# Shaping a nanobody against a response regulator

The target is a response regulator transcription factor from Betaproteobacteria, possibly just one domain of it. Its binding site is mostly helical, with hydrophobic side chains bordered by polar and charged ones.

Target sequence: MTERITILVVEDQDFMRRALRDLLQSAYPDAAIIEAADGARALELCRSRSPQLVLMDVGLSDANGVDLTAQIKEMLPETAVIVVSQHAGQTYVERAGAAGAFAYITKDSVYRELLPTVCRALGPAVSGGGHRDPQ

Starting nanobody (VHH): EVQLVESGGGLVQTGGSLRLSCTASGSISSFLVIGWYRQVPGTQYELVAGIWGPDLIIYEDSVKGRFTISRDNAKNTLYLQMNSLKPEDTGMYYCAGPSRRTYRDSWGQGTQVTVSS

Modelled complex:
Amino acid sequence: MTERITILVVEDQDFMRRALRDLLQSAYPDAAIIEAADGARALELCRSRSPQLVLMDVGLSDANGVDLTAQIKEMLPETAVIVVSQHAGQTYVERAGAAGAFAYITKDSVYRELLPTVCRALGPAVSGGGHRDPQ
Amino acid sequence: EVQLVESGGGLVQTGGSLRLSCTASGSISSFLVIGWYRQVPGTQYELVAGIWGPDLIIYEDSVKGRFTISRDNAKNTLYLQMNSLKPEDTGMYYCAGPSRRTYRDSWGQGTQVTVSS
């Protein structure tokens, strides 16, 4: 059985969550892209599915995404967490790093930074993008 | 808050074409991503096509080569050109996206597309 990469997208806005899912699925057609609309569901999916990568929105309705990042990293030390936030600034980046995040991306820069960052987080052994569209 | 208004839906036969328009009440470039979603009653919304930032476009696999998304920033309008329509393209089509200012989703009211045999 072929091992499948599991990516969890945590975002409370329905359109944005599905748009992120579809962007990732386009780049990683063989990946399982799973979704959570809140922090409680995100933690549940982390326990049951052990994703290799989590995209974590900071401003969830029930939780702070940076705090959830710390919880996830304690539970799953090998899972990469990319924090995605509307806030820019070094203080936010430092807080995310202290929580164990692999990277911090502003929502304004997702179109430019997300896929390269995901590629780095998953590493050379996971080249779902080996069959990606050319530029 | 930017409002989105869809138009251009209708009834068309298999193989036909429609062009959907979505006019924004403010700058269409103020969206982080903007695109078209569709829904058949009783199902979840399905992405049809989206534009991320200035020029990153993605399409749902079943519409690639048949549908073209574009936008006209001067008219604050997003378009979906739908060619070679099939009965399975039938649904309510929505224009949607999160604003850079509020980071909250904006949705239009929807426009019905019905493709008959």

Numbering runs sequentially along each chain, rather than by an antibody scheme. All structures and binding outcomes here were predicted by computer, not measured.

At the start, the nanobody's CDR2 loop lay against the target's helical surface around Leu23 and Tyr111. Residues from CDR1, CDR3 and the framework surrounded the target's Phe15, while CDR1 and CDR3 also reached its Lys107 and Asp108. Each step made one swap in the baseline, the best nanobody up to that point.

## CDR3 and the CDR2 face

The first step changed serine 99 to aspartate in CDR3, and computed binding went down sharply. The serine had no stable contact with the target, yet the variant could not be placed reliably. The contacts do not explain this, though the new charge may have disturbed the loop.

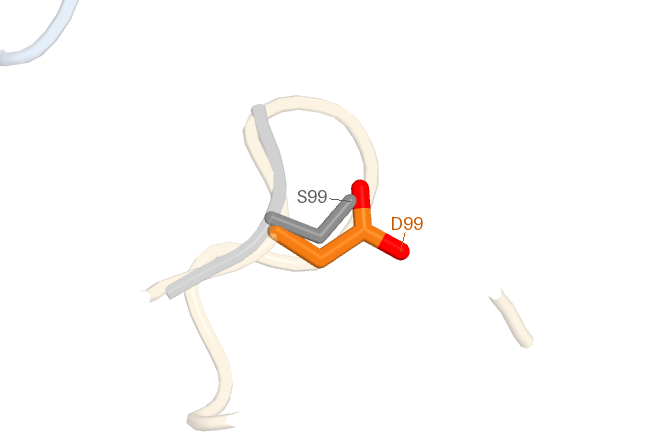
Serine 99 to aspartate, with the old side chain gray and the new one orange; target residues are blue in close-ups, but none is near enough to appear here. Throughout, dashed lines are the polar contacts of just the one model drawn; the discussion ignores those that don't recur across predictions.

With isoleucine 58 to leucine in CDR2, computed binding went up. Isoleucine had rested against the target's Asp22 and Leu23, whereas leucine touched only Leu23. Elsewhere, the nanobody's Asp105 gained a hydrogen bond to the backbone of target Met16. Moving the side chain's branch point may have let the surfaces settle together better. This design became the baseline.

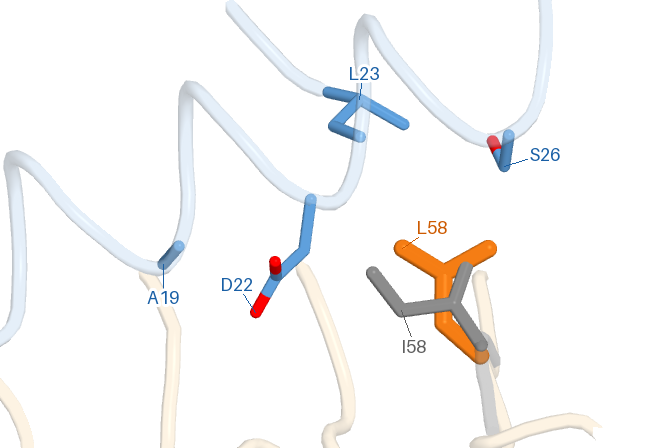
Isoleucine 58 to leucine, beside target Ala19, Asp22, Leu23 and Ser26.

Swapping tryptophan 52 to phenylalanine, also in CDR2, sent computed binding down. Tryptophan had spanned a hydrophobic patch formed by the target's Met16, Ala19, Leu20, Leu23 and Val110. The smaller ring kept only Ala19 and Leu23, and probably left part of the patch unfilled.

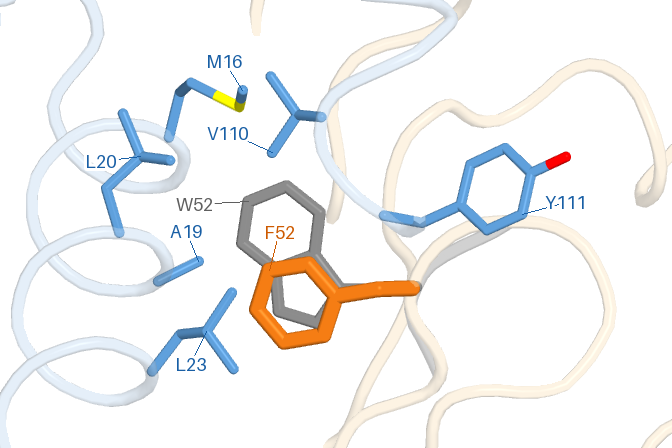
Tryptophan 52 to phenylalanine, with target Met16, Ala19, Leu20, Leu23, Val110 and Tyr111.

In CDR3, arginine 104 to serine brought a steep fall in computed binding. The long arginine had lain against the target's Gln13, which serine scarcely reached. Hydrogen bonds from the nanobody's Tyr103 to target Asp108 and from its Asp105 backbone to target Gln13 also disappeared, suggesting that arginine helped position its neighbours.

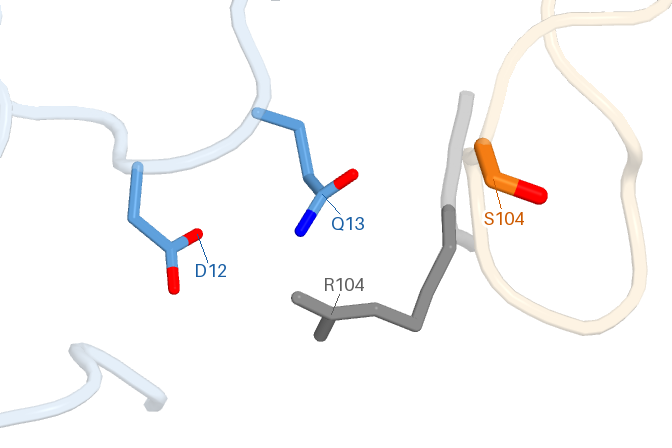
Arginine 104 to serine, near target Asp12 and Gln13.

Computed binding went far down with tryptophan 52 to methionine, and no dependable binding arrangement emerged. Methionine is hydrophobic, but its thin, flexible chain presumably could not cover the patch around the target's Leu20 and Leu23 as the broad indole ring had.

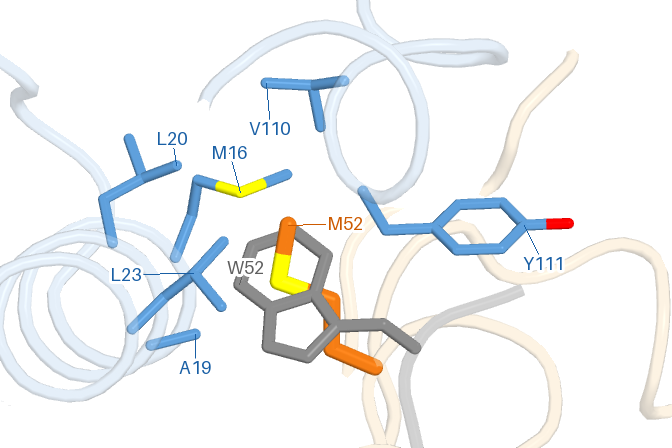
Tryptophan 52 to methionine, amid target Met16, Ala19, Leu20, Leu23, Val110 and Tyr111.

## CDR3 between the target's Lys107 and Phe15

The next step, tyrosine 103 to threonine, lowered computed binding greatly. Tyrosine had leaned on the target's Gln86 and Lys107 and formed a hydrogen bond to Asp108. With threonine, the complex was too uncertain to read. It keeps a hydroxyl group but probably lacked the reach and flat surface needed here.

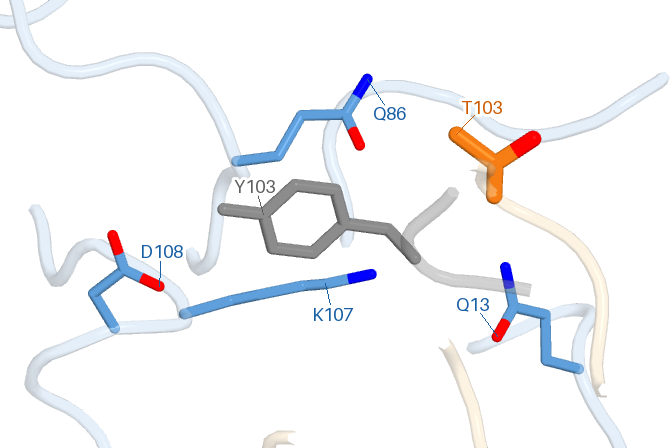
Tyrosine 103 to threonine, with target Gln13, Gln86, Lys107 and Asp108.

At the base of CDR3, alanine 96 to phenylalanine drove computed binding sharply down and left the nanobody's placement unresolved. Alanine's methyl group already touched the target's Phe15, so a bulky ring probably crowded the space that Phe15 occupied.

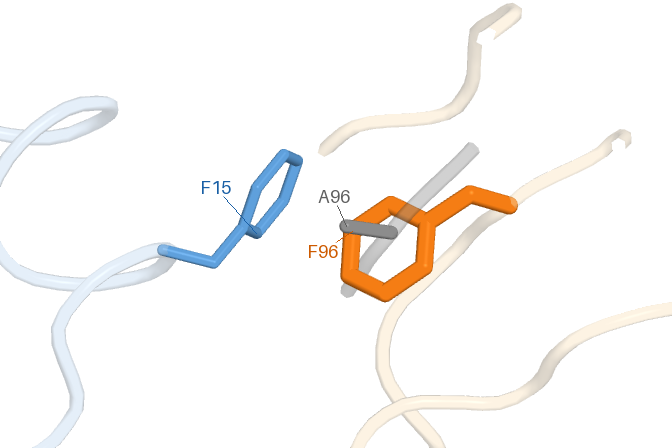
Alanine 96 to phenylalanine, next to target Phe15.

When the swap was aspartate 105 to proline, computed binding dropped heavily. Aspartate had touched the target's Gln13 and Phe15, bonded to Gln13 through its own backbone, and formed hydrogen bonds to the backbone of Asp14, Phe15 and Met16. Proline has neither a carboxylate nor a backbone NH, which may explain why the variant found no convincing fit.

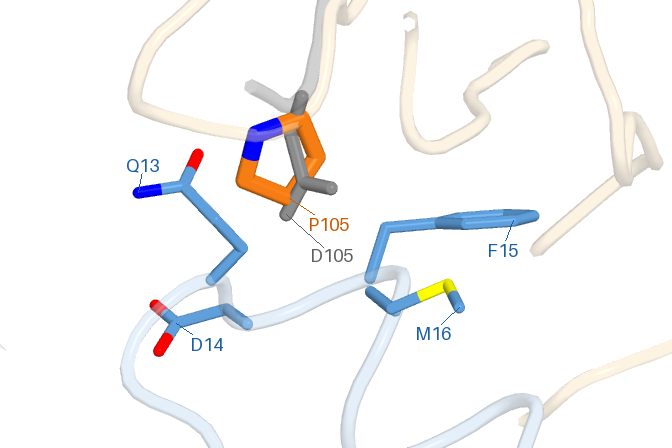
Aspartate 105 to proline, with the variant overlaid on the earlier design's pose beside target Gln13, Asp14, Phe15 and Met16.

## The CDR2 tip and the end of CDR1

Changing proline 54 to aspartate in CDR2 took computed binding a long way down. Proline had sat against the target's Tyr111, a contact that aspartate almost lost. The nanobody's Trp52 picked up Tyr111, but its Asp105 lost the bond to target Met16. A rigid, nonpolar ring probably suited this aromatic neighbour better than a charge did.

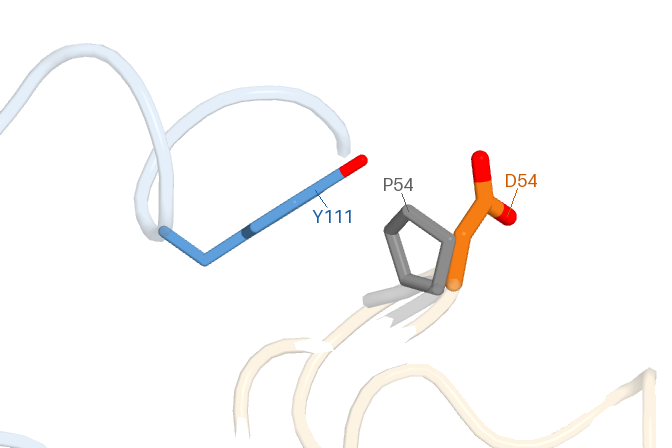
Proline 54 to aspartate, facing target Tyr111.

Glycine 35 to valine, in CDR1, produced a large drop in computed binding, with no trustworthy model of the complex. Glycine had only grazed the target's Phe15. Its value may have been the room it left for that ring, which a branched side chain would take away.

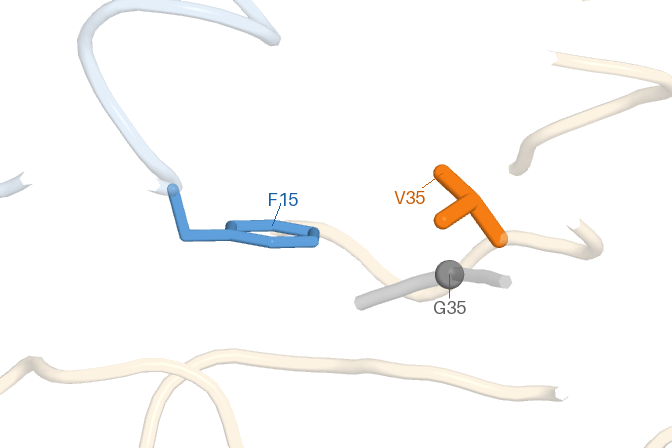
Glycine 35 to valine, close to target Phe15.

Computed binding went down after the CDR2 swap of leucine 56 to tyrosine. Leucine had contacted the target's Tyr111, while tyrosine met Leu23 instead. The larger, more polar side chain seems to have traded one partner for another without fitting as well.

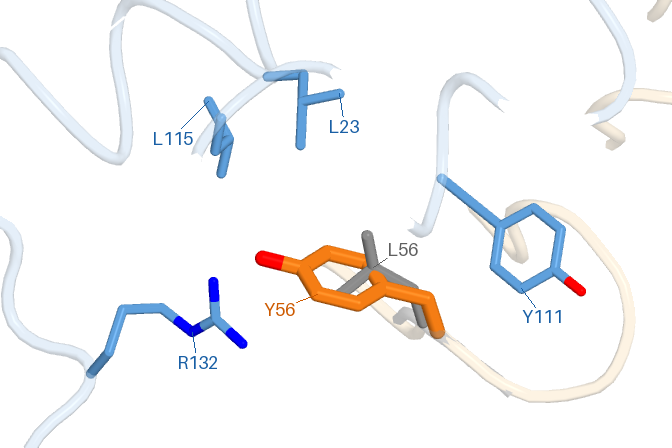
Leucine 56 to tyrosine, with target Leu23, Tyr111, Leu115 and Arg132.

Back in CDR1, isoleucine 34 to threonine also moved computed binding down. Both residues merely brushed the target's Phe15, so the contacts offer no explanation. This position usually points into a nanobody's core, where a smaller, polar residue might support the loop less well.

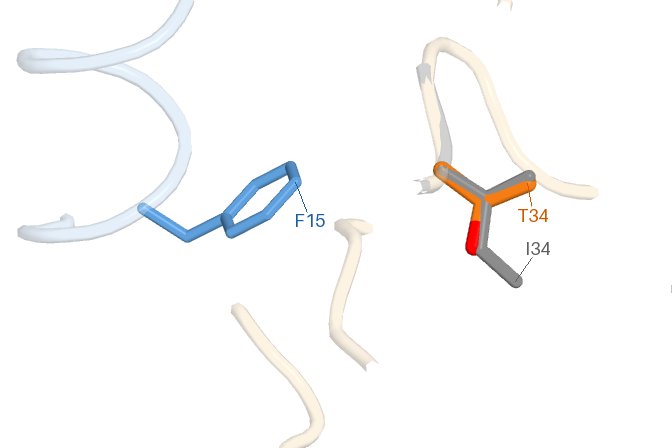
Isoleucine 34 to threonine, near target Phe15.

## The target's Met16 and Leu23 surface

In CDR3, proline 98 to leucine sent computed binding far up. Leucine kept proline's contacts with the target's Phe15 and Met16 and extended to Gln13. Across the interface, the nanobody's Trp52 gained target Tyr111, Leu56 gained Leu23, and Leu58 regained Asp22. Some contacts were lost, including the hydrogen bond from the nanobody's Tyr103 to target Asp108.

The longer hydrophobic side chain probably filled the space beside the target's Met16 more fully, and removing proline may have let the loop adjust. The new baseline carried both Leu58 and Leu98.

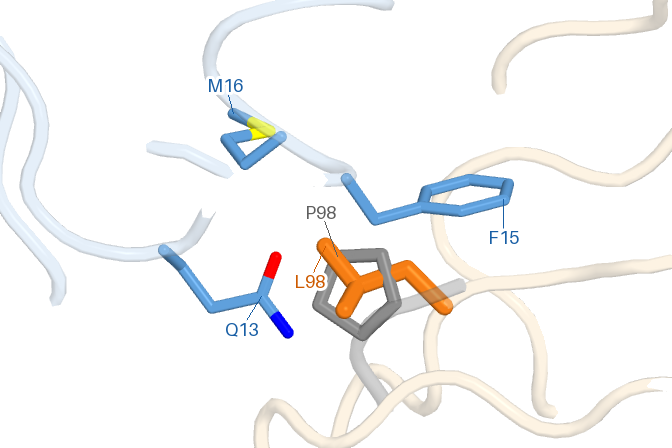
Proline 98 to leucine, against target Gln13, Phe15 and Met16.

On this baseline, tryptophan 52 to leucine cut computed binding severely. Tryptophan had covered the target's Met16, Ala19, Leu20, Leu23, Val110 and Tyr111, but leucine only skimmed Leu23 and Tyr111. Together with phenylalanine and methionine, this suggested that the patch needed a large, flat ring, and that hydrophobicity alone was not enough.

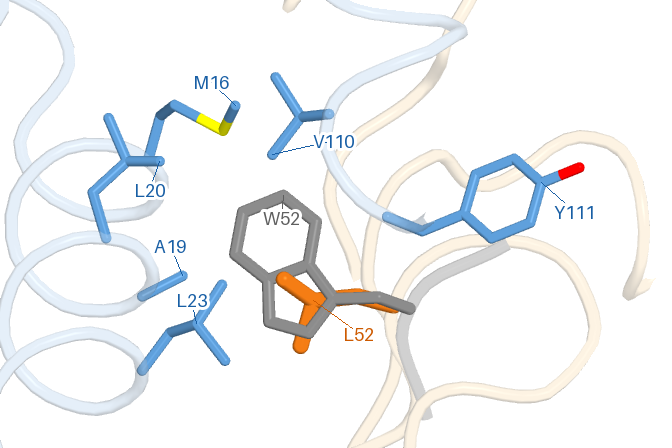
Tryptophan 52 to leucine, with target Met16, Ala19, Leu20, Leu23, Val110 and Tyr111.

The step from leucine 58 to lysine brought computed binding down. Leucine had by now been touching the target's Asp22, Leu23 and Ser26. Lysine kept Leu23 and formed a hydrogen bond to Ser26, but made no salt bridge with Asp22. Since leucine also outdid isoleucine, the position appeared to reward a particular nonpolar shape.

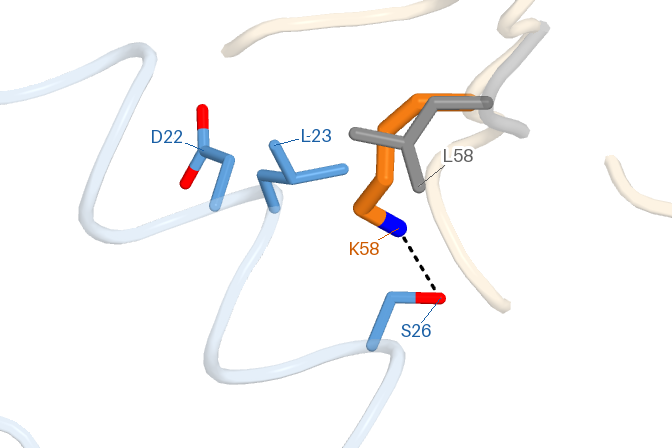
Leucine 58 to lysine, beside target Asp22, Leu23 and Ser26.

## The rim at the target's Lys107 and Asp108

With leucine 32 to lysine in CDR1, computed binding plunged, and the nanobody's position became uncertain. Leucine had nestled against the target's Lys107 and Asp108. Although lysine could in principle pair with the aspartate, repulsion from Lys107 or the cost of burying a charge may have outweighed that.

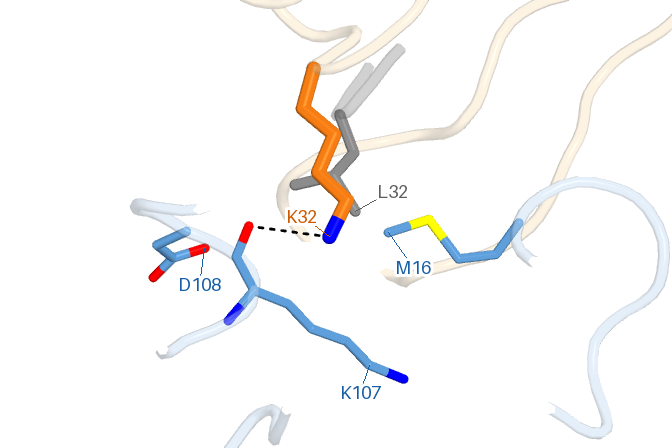
Leucine 32 to lysine, with target Met16, Lys107 and Asp108.

In CDR3, arginine 100 to tyrosine left computed binding about level. Arginine had touched the target's Asp108 and formed a salt bridge with it. Tyrosine kept the contact without the charge pair and added a hydrogen bond from its backbone to target Gln86. The baseline kept arginine.

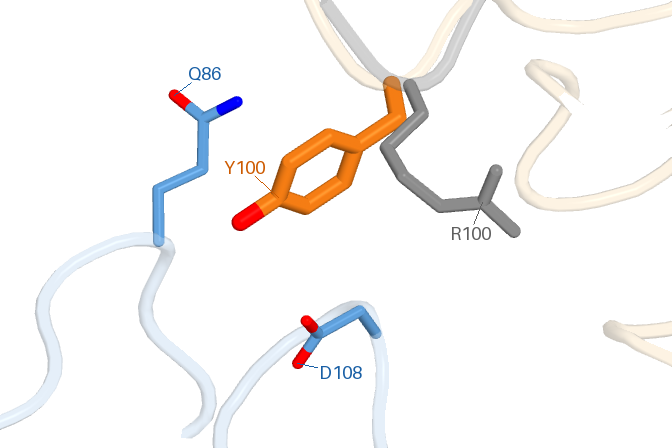
Arginine 100 to tyrosine, near target Gln86 and Asp108.

Computed binding also held roughly steady for arginine 100 to serine, although serine hardly reached the target's Gln86 or Asp108. Both swaps at this position therefore suggested that the salt bridge added little, perhaps because water competes well for charges at an interface's edge. The baseline was unchanged.

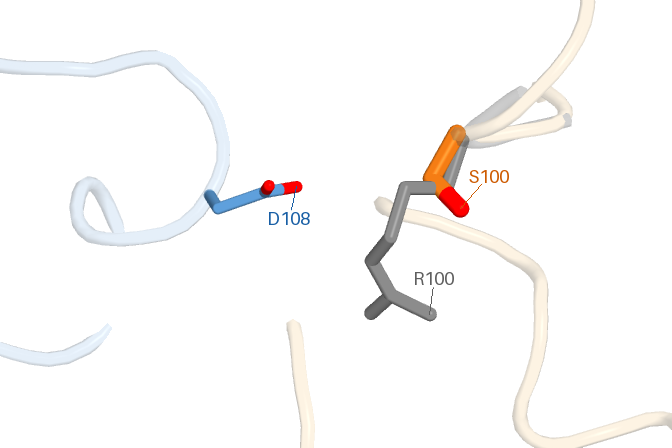
Arginine 100 to serine, near target Asp108.

## What the target wants from a binder

The best design carried two swaps, isoleucine 58 to leucine and proline 98 to leucine. Its computed binding was far above that of the starting nanobody, and its interface was predicted with confidence.

Final nanobody: EVQLVESGGGLVQTGGSLRLSCTASGSISSFLVIGWYRQVPGTQYELVAGIWGPDLILYEDSVKGRFTISRDNAKNTLYLQMNSLKPEDTGMYYCAGLSRRTYRDSWGQGTQVTVSS

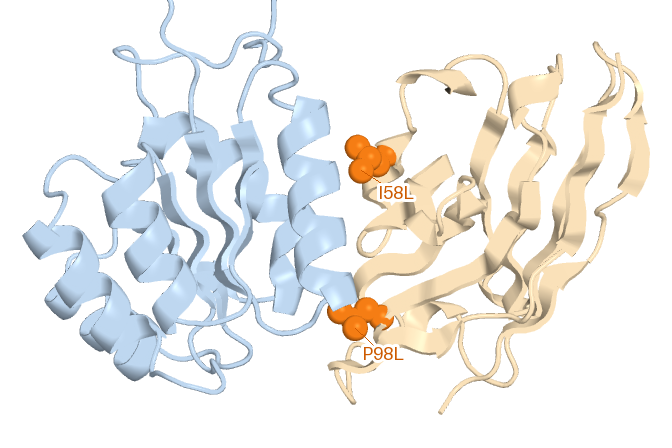
The whole final complex, with the target pale blue, the nanobody pale orange and the side chains that differ from the start as orange spheres.

The predictions favored close nonpolar coverage of the target's helical surface. On the nanobody, that meant tryptophan at 52 over the patch around target Leu20 and Leu23, supported by proline at 54 and leucines at 56 and 58. Around the target's Phe15, they favored leucine at nanobody position 98, with small residues at 35 and 96 apparently leaving room for the ring.

At the polar border, the predictions favored keeping the nanobody's Leu32, Tyr103, Arg104 and Asp105. In the final model, Tyr103 formed hydrogen bonds to target Glu11 and Lys107, and Asp105 to target Gln13. Nanobody position 100 tolerated arginine, tyrosine or serine, whereas Ile34 and Ser99 were best left alone despite little direct contact.

The changes to avoid, by these predictions, were shrinking nanobody residues 52, 103 or 104, adding bulk at 35, 56 or 96, putting proline at 105, and introducing the charges tried at 32, 54, 58 and 99.